A phenylalanine juts from a helix of YrbL, a PhoP regulatory network protein from Campylobacter, at the middle of the site considered here. Other hydrophobic side chains surround it, and lysines and arginines line the rim. The binder is a 65-residue minibinder that lays two helices against this surface.

Target sequence: MLELKEILDSGWYRDCYVHPNDKNKMLKVQKDGKDELLLVDLQNYKKILALCVEIQKFLPKIENELIQTDKGKALICEIIRDDNSQISQNLEVYIQNHTLSKNLATQIDIFLKLIRKYNINLFDIINMKNFLVQIKNGEENLFFIDFKRLNSTDKENNFCFKLPFISKFKLFRRSLRLKKRLGIKKILAEN

Starting binder sequence: SEPFNPLGLTPEEIREADALARMALRAFKRMRGEDPDSSEDSGADKARLRAIKEFMALLVREYLQ

Structure prediction before any mutation:
């Protein structure tokens, strides 16, 4: 049984611990001693990969099963770190200090195309804080870290089951808005 | 002649918007008891598709503001 000591983050409903044997992993534990929210996260992760395996390169790795720890059931997730071992910055902070490169713009465009193609209705794709930019071997790697609210809680799409074009149209609009905010169309049009 | 593209969509995005409008037309036909797979090129269907595309463009434009 793992003993969890180093807290990485603490939220309203969960604590995140650094994995005692791997500093590139964290363990999410519910404060109430239950596991229902962790199981929802794991099921959403599995559902996304079942819809679109290509998107896996843009997601942190999540282990297939909960484990028992001294703090309760835990979900093991990858911590996205740069080469300097620091946790990678979110996209909003990153673009304040960097010009958005063609490489990063391309990755964002591909990610947004995949979620539209497979109708992966990620609740808040327009929030740049939910993307991380990993710097590894001199390259930017895009990650998306908010998949908690996949389809099952889409209150804005009451007809999503009956009229799938509504969810697809909303993803299309949200993608266009994010690309406009980032200037992606202009960057990708340049030679 | 250049097609009307007030949103500045790429050719790929235009194709996607067209596909979405066709999905909406098929849903409209189902709700009215029509065959959703009937010819999209009939005069009535062309008029409906144009109206759907114009409405979608309005919704996107307001959302991008």
């Amino acid at each position: 049984m793992l003993e969890l000591k180093e807290i990485l983050d603490s939220g309203w409903y969960r604590d995140c611990y650094v994995h005692p044997n791997d500093k590139n992993k964290m363990l999410k534990v519910q404060k109430d001693g239950k596991d229902e929210l962790l199981l929802v996260d794991l099921q959403n992760y599995k559902k996304i990969l079942a819809l679109c395996v290509e998107i896996q390169k843009f997601l942190p790795k999540i282990e297939n099963e909960l484990i028992q720890t001294d703090k309760g059931k835990a979900l093991i997730c990858e911590i996205i770190r740069d080469d300097n071992s620091q946790i990678s910055q979110n996209l909003e902070v990153y673009i304040q200090n960097h010009t958005l490169s063609k490489n990063l713009a391309t990755q964002i465009d591909i990610f947004l195309k995949l979620i539209r193609k497979y109708n992966i209705n990620l609740f808040d794709i327009i929030n740049m804080k939910n993307f991380l930019v990993q710097i590894k071997n001199g390259e930017e790697n895009l990650f998306f870290i908010d998949f908690k609210r996949l389809n099952s809680t889409d209150k804005e799409n009451n007809f999503c089951f009956k009229l799938p074009f509504i969810s697809k149209f909303k993803l299309f609009r949200r993608s266009l808005r994010l690309k406009k905010r980032l200037g992606i169309k202009k960057i990708l049009a340049e030679n | 002649s250049e097609p009307f593209n007030p949103l500045g969509l790429t050719p790929e995005e235009i194709r996607e918007a067209d596909a979405l409008a066709r999905m909406a037309l098929r849903a409209f036909k189902r709700m009215r008891g029509e065959d959703p797979d009937s010819s999209e090129d009939s005069g009535a269907d062309k008029a409906r598709l144009r109206a759907i595309k114009e409405f979608m463009a309005l919704l996107v434009r307001e959302y991008l503001q």

All structures and effects on binding described here are computed, not measured.

The central residue is the target's Phe169, which forms a hydrophobic stripe with Phe165, Phe172 and Leu176. Every residue named with a number above 100 belongs to the target, and the rest belong to the binder. Each trial makes one change to the template, meaning the best design so far, and is compared with it.

## Trial 1: M23I

If you make M23I in the starting binder, predicted binding to the target falls sharply. Met23, on the first helix, lies against the target's Phe165 and Lys168. The variant cannot be placed reliably on the target, so there are no new contacts to compare. Isoleucine branches next to the backbone and may fit poorly where a slender, flexible chain lay. The template keeps Met23.

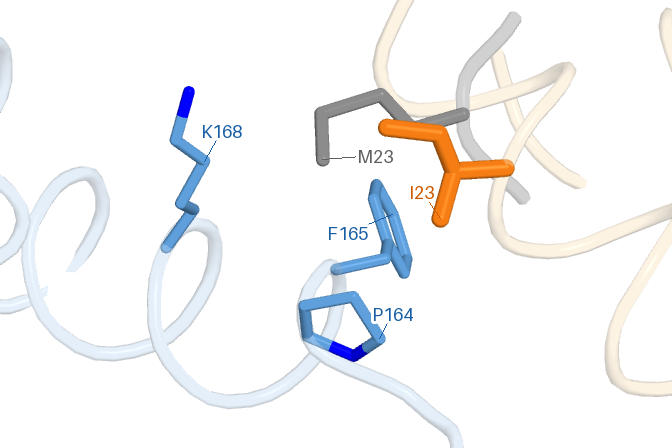
M23I beside Pro164, Phe165 and Lys168, with the old side chain in gray, the new one in orange and the target's residues in blue. Each close-up shows one of several predicted models, with close polar atoms joined by dashes; the description keeps to bonds found in a majority of the models.

## Trial 2: M56W

Computed affinity following M56W turns out much lower. Met56, on the second helix, rests on the target's Phe169. Tryptophan keeps that contact and also reaches Phe165, but Leu20 loses touch with Phe169 and Glu12 no longer packs against Lys113. The large ring probably disturbs the seating of the first helix, and the change is dropped.

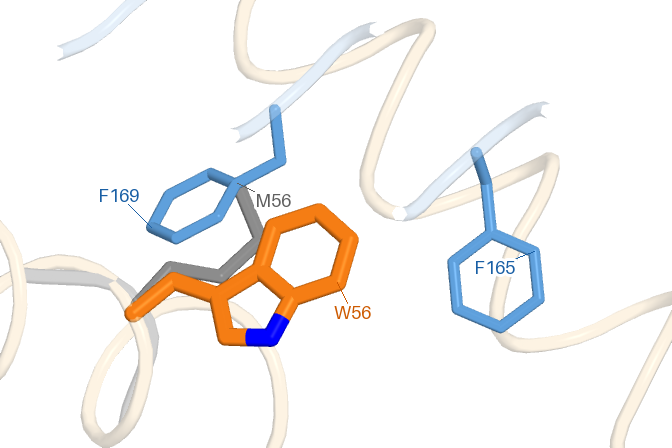
M56W with the target's Phe165 and Phe169.

## Trial 3: V60Y

Relative to the template, V60Y greatly weakens the modelled association. Val60 sits on the second helix against the target's Phe169 and Arg173. Tyrosine still meets Arg173 but trades Phe169 for Leu176, which suggests that the ring is too large for the space valine occupies. Val60 stays.

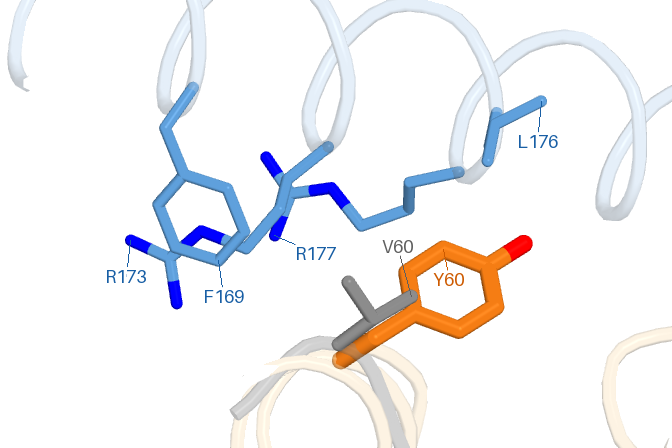
V60Y with the target's Phe169, Arg173, Leu176 and Arg177.

## Trial 4: L20I

The mutant L20I is classed as affinity-enhancing in the prediction. Leucine and isoleucine at this first-helix position touch the same target residues, Lys168, Phe169 and Phe172, and elsewhere Glu12 loses its packing against Lys113. These contacts do not explain the gain, though isoleucine's shape may suit the aromatic surface better. The L20I variant becomes the template.

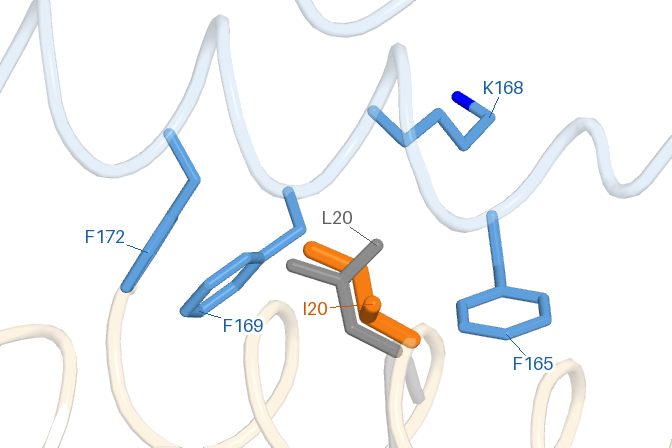
L20I with the target's Phe165, Lys168, Phe169 and Phe172.

## Trial 5: E13V

Make E13V in this template, and predicted binding drops steeply. From the first helix, Glu13 leans on the target's Phe172 and forms salt bridges with Lys179 and Lys185. With valine, no dependable bound arrangement emerges. A short, uncharged side chain cannot pair with the lysines, which is a likely cause of the loss. Glu13 is retained.

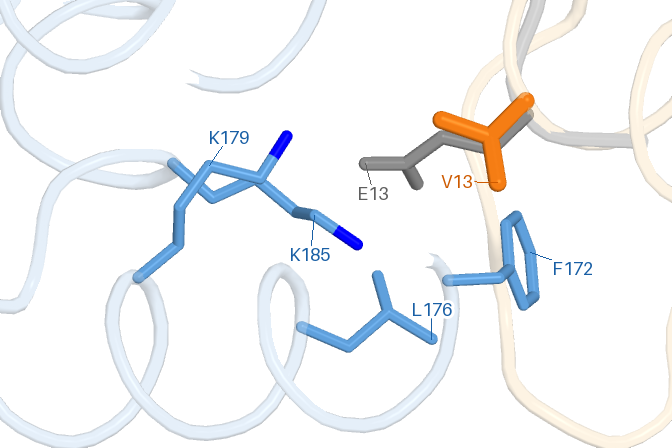
E13V, laid onto the earlier design's pose, with the target's Phe172, Leu176, Lys179 and Lys185.

## Trial 6: L59R

Predicted affinity after L59R is essentially unchanged. Leu59, on the second helix, contacts the target's Phe169. Arginine does too, while bringing its positive charge close to Arg173. Its hydrocarbon stem may stand in for leucine well enough that the neighboring like charge has little net effect. The template keeps Leu59.

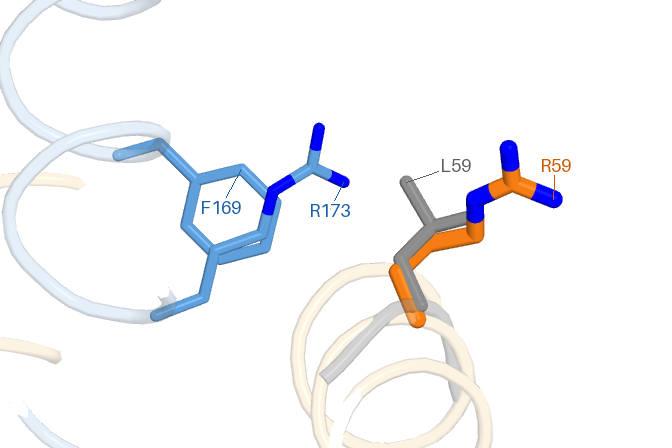
L59R with the target's Phe169 and Arg173.

## Trial 7: L64E

Compared with the template, L64E leaves the computed association about the same. Near the end of the second helix, Leu64 touches the target's Leu176 and Arg177 and makes a backbone hydrogen bond to Lys180. Glutamate keeps Arg177, gives up Leu176 and engages Lys180 through a salt bridge instead. The new charge pair plausibly offsets what is lost, and the change is not carried forward.

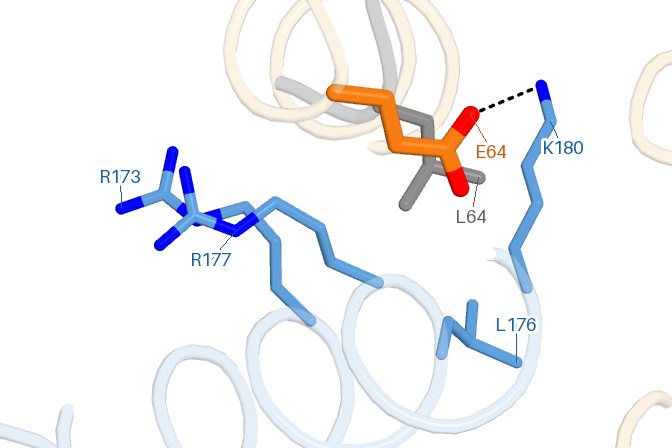
L64E with the target's Arg173, Leu176, Arg177 and Lys180.

## Trial 8: V60F

The prediction classes V60F as strongly affinity-reducing. In the current template, Val60 touches only the target's Phe169. Phenylalanine extends to Phe172, Arg173 and Leu176 as well, and Glu13 gains a contact with Leu176. Touching more of the target need not mean fitting it better: like tyrosine, this ring probably crowds a closely packed part of the interface. Valine remains.

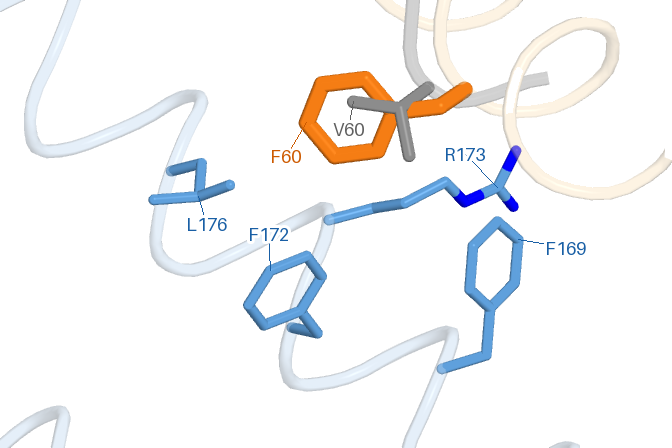
V60F with the target's Phe169, Phe172, Arg173 and Leu176.

## Trial 9: P36S

If you make P36S, predicted binding stays put. Position 36 lies in a loop of the binder, and neither proline nor serine holds a lasting contact with the target. Serine allows the backbone more freedom, but that appears to matter little away from the interface. The template is unchanged.

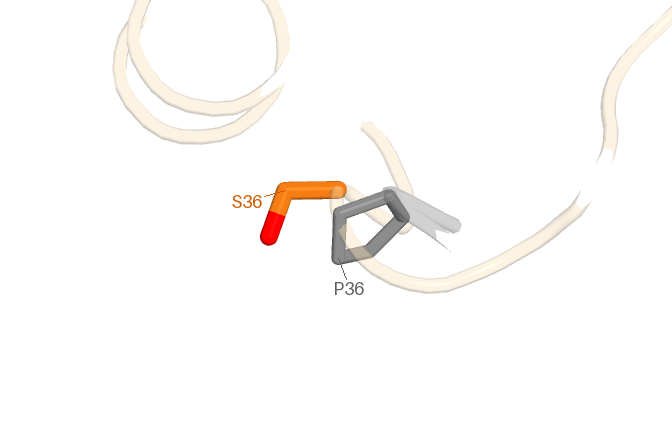
P36S, with no target residue close enough to be drawn.

## Trial 10: Y63D

Modelled affinity following Y63D turns out higher. Tyr63, on the second helix, lies across the target's Arg173, Arg174 and Arg177 and hydrogen bonds to Arg177. Aspartate contacts only Arg173, but forms a salt bridge with it. Meanwhile Glu13 gains Leu176, and Leu64 shifts its packing from Arg177 to Lys180. A negative charge seems to suit this arginine cluster better than a broad neutral ring does. Y63D joins L20I in the template.

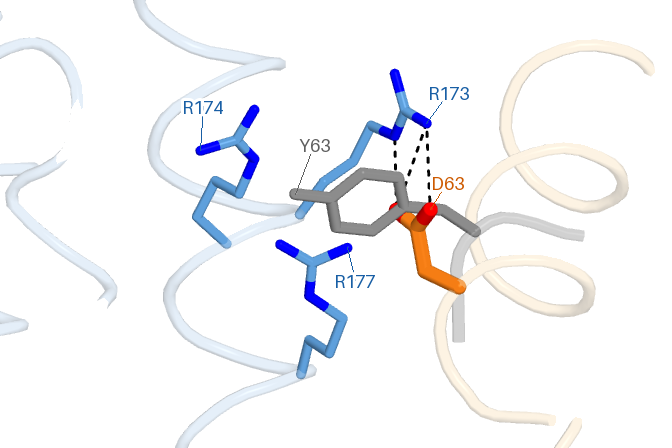
Y63D with the target's Arg173, Arg174 and Arg177.

## Trial 11: V60F with Asp63 present

Relative to the new template, V60F greatly weakens the predicted association. Where valine meets only the target's Phe169, the ring again adds Phe172, Arg173 and Leu176. Asp63 gains a salt bridge to Arg177, and Leu64 moves from Leu176 to Arg177. Even the added charge pair does not seem to make up for the bulk at position 60, so Val60 is kept.

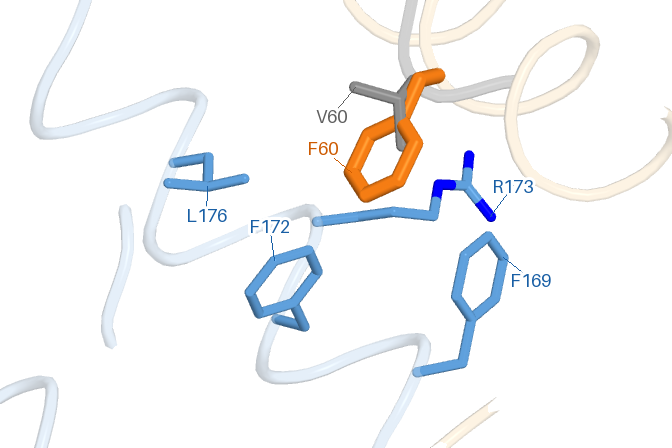
V60F in the Asp63 template, with the target's Phe169, Phe172, Arg173 and Leu176.

## Trial 12: L59R with Asp63 present

On this template, L59R is classed as affinity-neutral by computation. Leucine and arginine both lie against the target's Phe169 and Arg173. In the variant, the binder's Phe28 also reaches Phe165, and Val60 reaches Phe172 and Leu176, without net benefit. As before, arginine appears able to supply the packing that leucine provides. The change is not adopted.

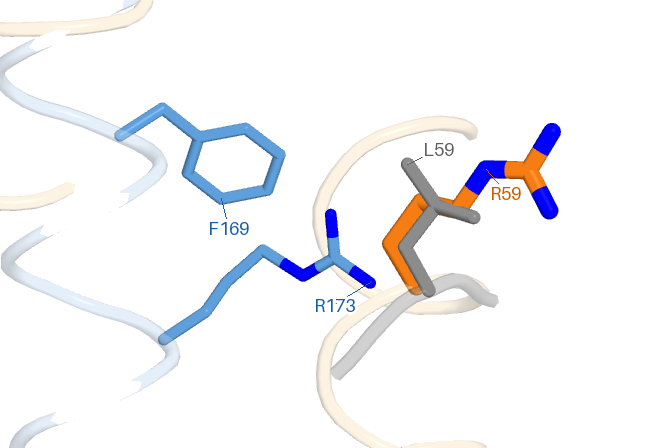
L59R in the Asp63 template, with the target's Phe169 and Arg173.

## Trial 13: E16K

If you make E16K, binding is predicted to go down sharply. Glu16, on the first helix, packs against the target's Phe172 and Arg116 and forms a salt bridge with the arginine. The lysine variant yields no trustworthy model of the complex. Reversing the charge presumably turns attraction to Arg116 into repulsion, and the template keeps Glu16.

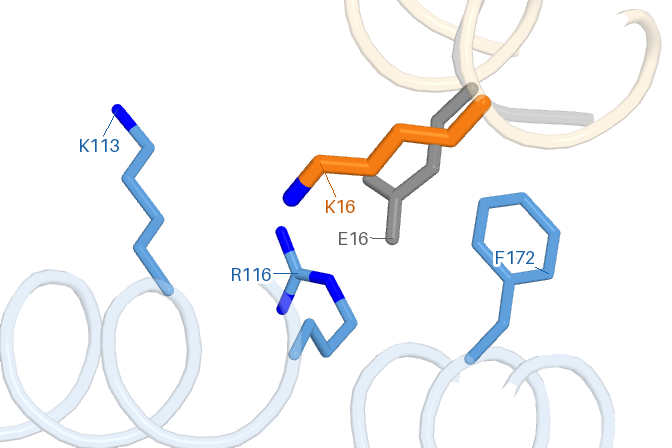
E16K, laid onto the earlier design's pose, with the target's Lys113, Arg116 and Phe172.

## Trial 14: E12K

Computed affinity following E12K turns out about the same. Glu12, one helical turn from Glu16, forms a salt bridge with the target's Lys113, whereas lysine finds no steady partner. This position may be exposed enough for a lysine to turn toward solvent, so the same charge reversal can have very different costs a turn apart. Glu12 stays.

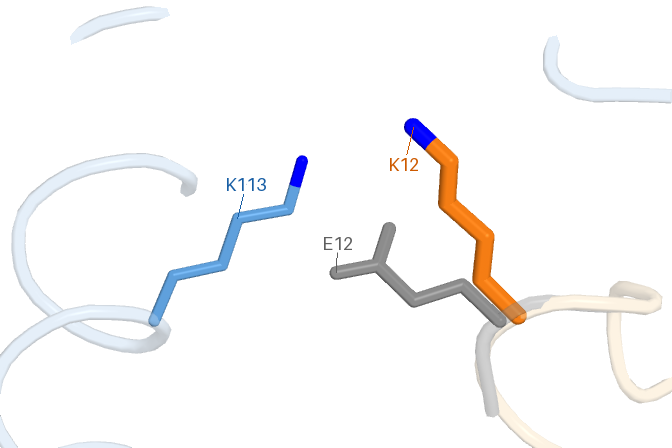
E12K with the target's Lys113.

## Trial 15: L64D

Against the template, L64D weakens the modelled association. Leu64 now rests on the target's Leu176 and Lys180. Aspartate forms a salt bridge with Lys180 but loses Leu176 and the backbone hydrogen bond to Lys180. Glu13 also loses Leu176, while Leu59 gains a backbone hydrogen bond to Arg173. Aspartate may replace leucine's packing less well than the longer glutamate did, although the two were tried on different templates. Leu64 is retained.

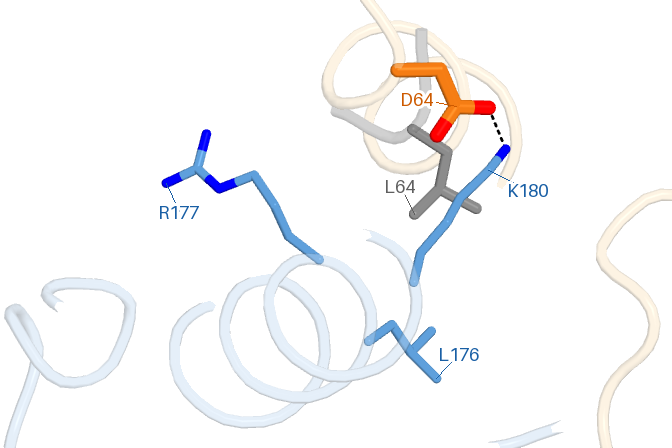
L64D with the target's Leu176, Arg177 and Lys180.

## Trial 16: L58P

The mutant L58P is predicted to be affinity-neutral. Neither residue at this second-helix position makes a lasting contact with the target. Nearby, Arg173 gains a backbone hydrogen bond with Leu59 and a salt bridge with Glu62, while Leu64 lets go of Lys180. Proline usually distorts a helix, and the resulting shifts may roughly cancel here. The template keeps Leu58.

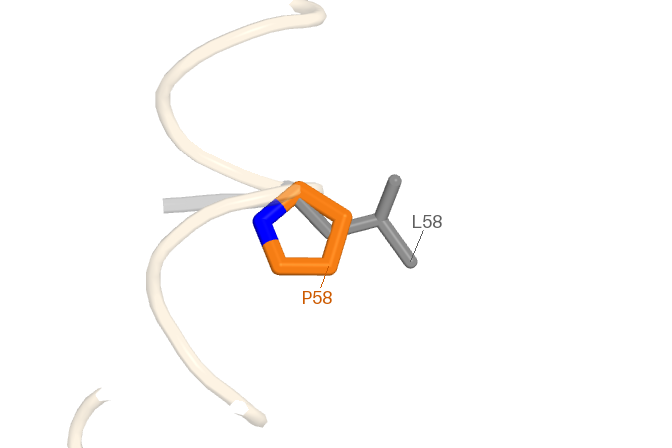
L58P, with no target residue near enough to be drawn.

## Trial 17: M23E

Relative to the template, M23E does not appreciably alter the predicted association. Met23 touches the target's Pro164, Phe165 and Lys168. Glutamate loses Pro164 but keeps the others and adds a salt bridge to Lys168, while Glu13 loses Leu176. Read alongside M23I, this suggests that the position needs a flexible chain, unbranched near the backbone, more than it needs hydrophobicity. Met23 remains.

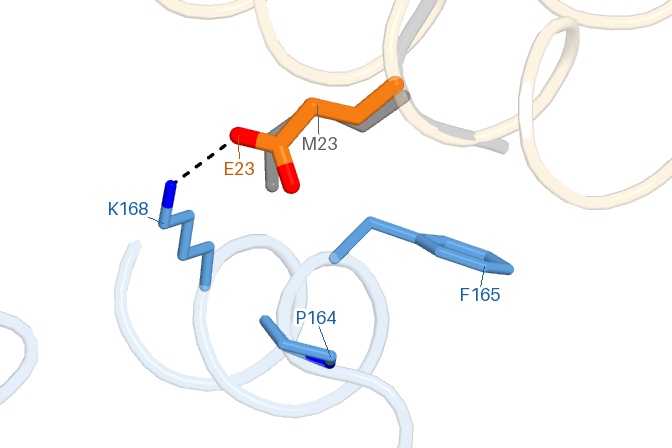
M23E with the target's Pro164, Phe165 and Lys168.

## Trial 18: D63N

Computation classes D63N as affinity-reducing. Asparagine still lies against the target's Arg173 but cannot form aspartate's salt bridge. Instead it hydrogen bonds to that residue's backbone, and both touches and hydrogen bonds to Arg177. Val60 gains Arg173, Leu64 gains Arg177, and Glu13 loses Leu176. Because the two side chains are nearly the same size, the comparison points to charge as aspartate's advantage. Asp63 is kept.

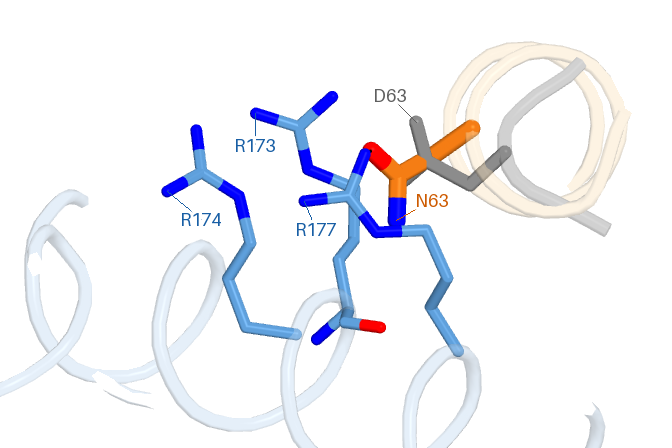
D63N with the target's Arg173, Arg174 and Arg177.

## What the target asks of a binder

The best design of the series is L20I/Y63D, which is predicted to bind far better than the starting design and has a confidently modelled interface.

Final binder sequence: SEPFNPLGLTPEEIREADAIARMALRAFKRMRGEDPDSSEDSGADKARLRAIKEFMALLVREDLQ

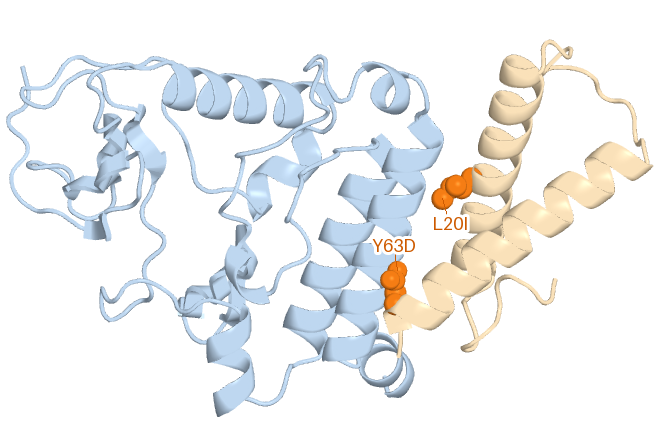
The whole final complex, with the target in pale blue, the binder in pale orange and the side chains changed by L20I/Y63D as orange spheres.

The predictions favor moderately sized nonpolar side chains along the target's hydrophobic stripe. Ile20 is preferred to leucine against Phe169 and Phe172. Met56, Leu59 and Val60 gather around Phe169, while Ala17 lies against Phe172, and Ala24 and Ala27 against Phe165. Position 23 accepts flexible methionine or glutamate, and position 64 accepts leucine or glutamate.

Around the basic rim, the predictions favor acidic residues at particular places: Glu13 facing Lys179 and Lys185, Glu16 facing Arg116, and Asp63 facing Arg173. Positions 12, 36, 58 and 59 tolerate the changes tried without benefiting from them. The modelled results argue against aromatic rings at 56 and 60, isoleucine at 23, aspartate at 64, and giving up the negative charge at 13, 16 or 63.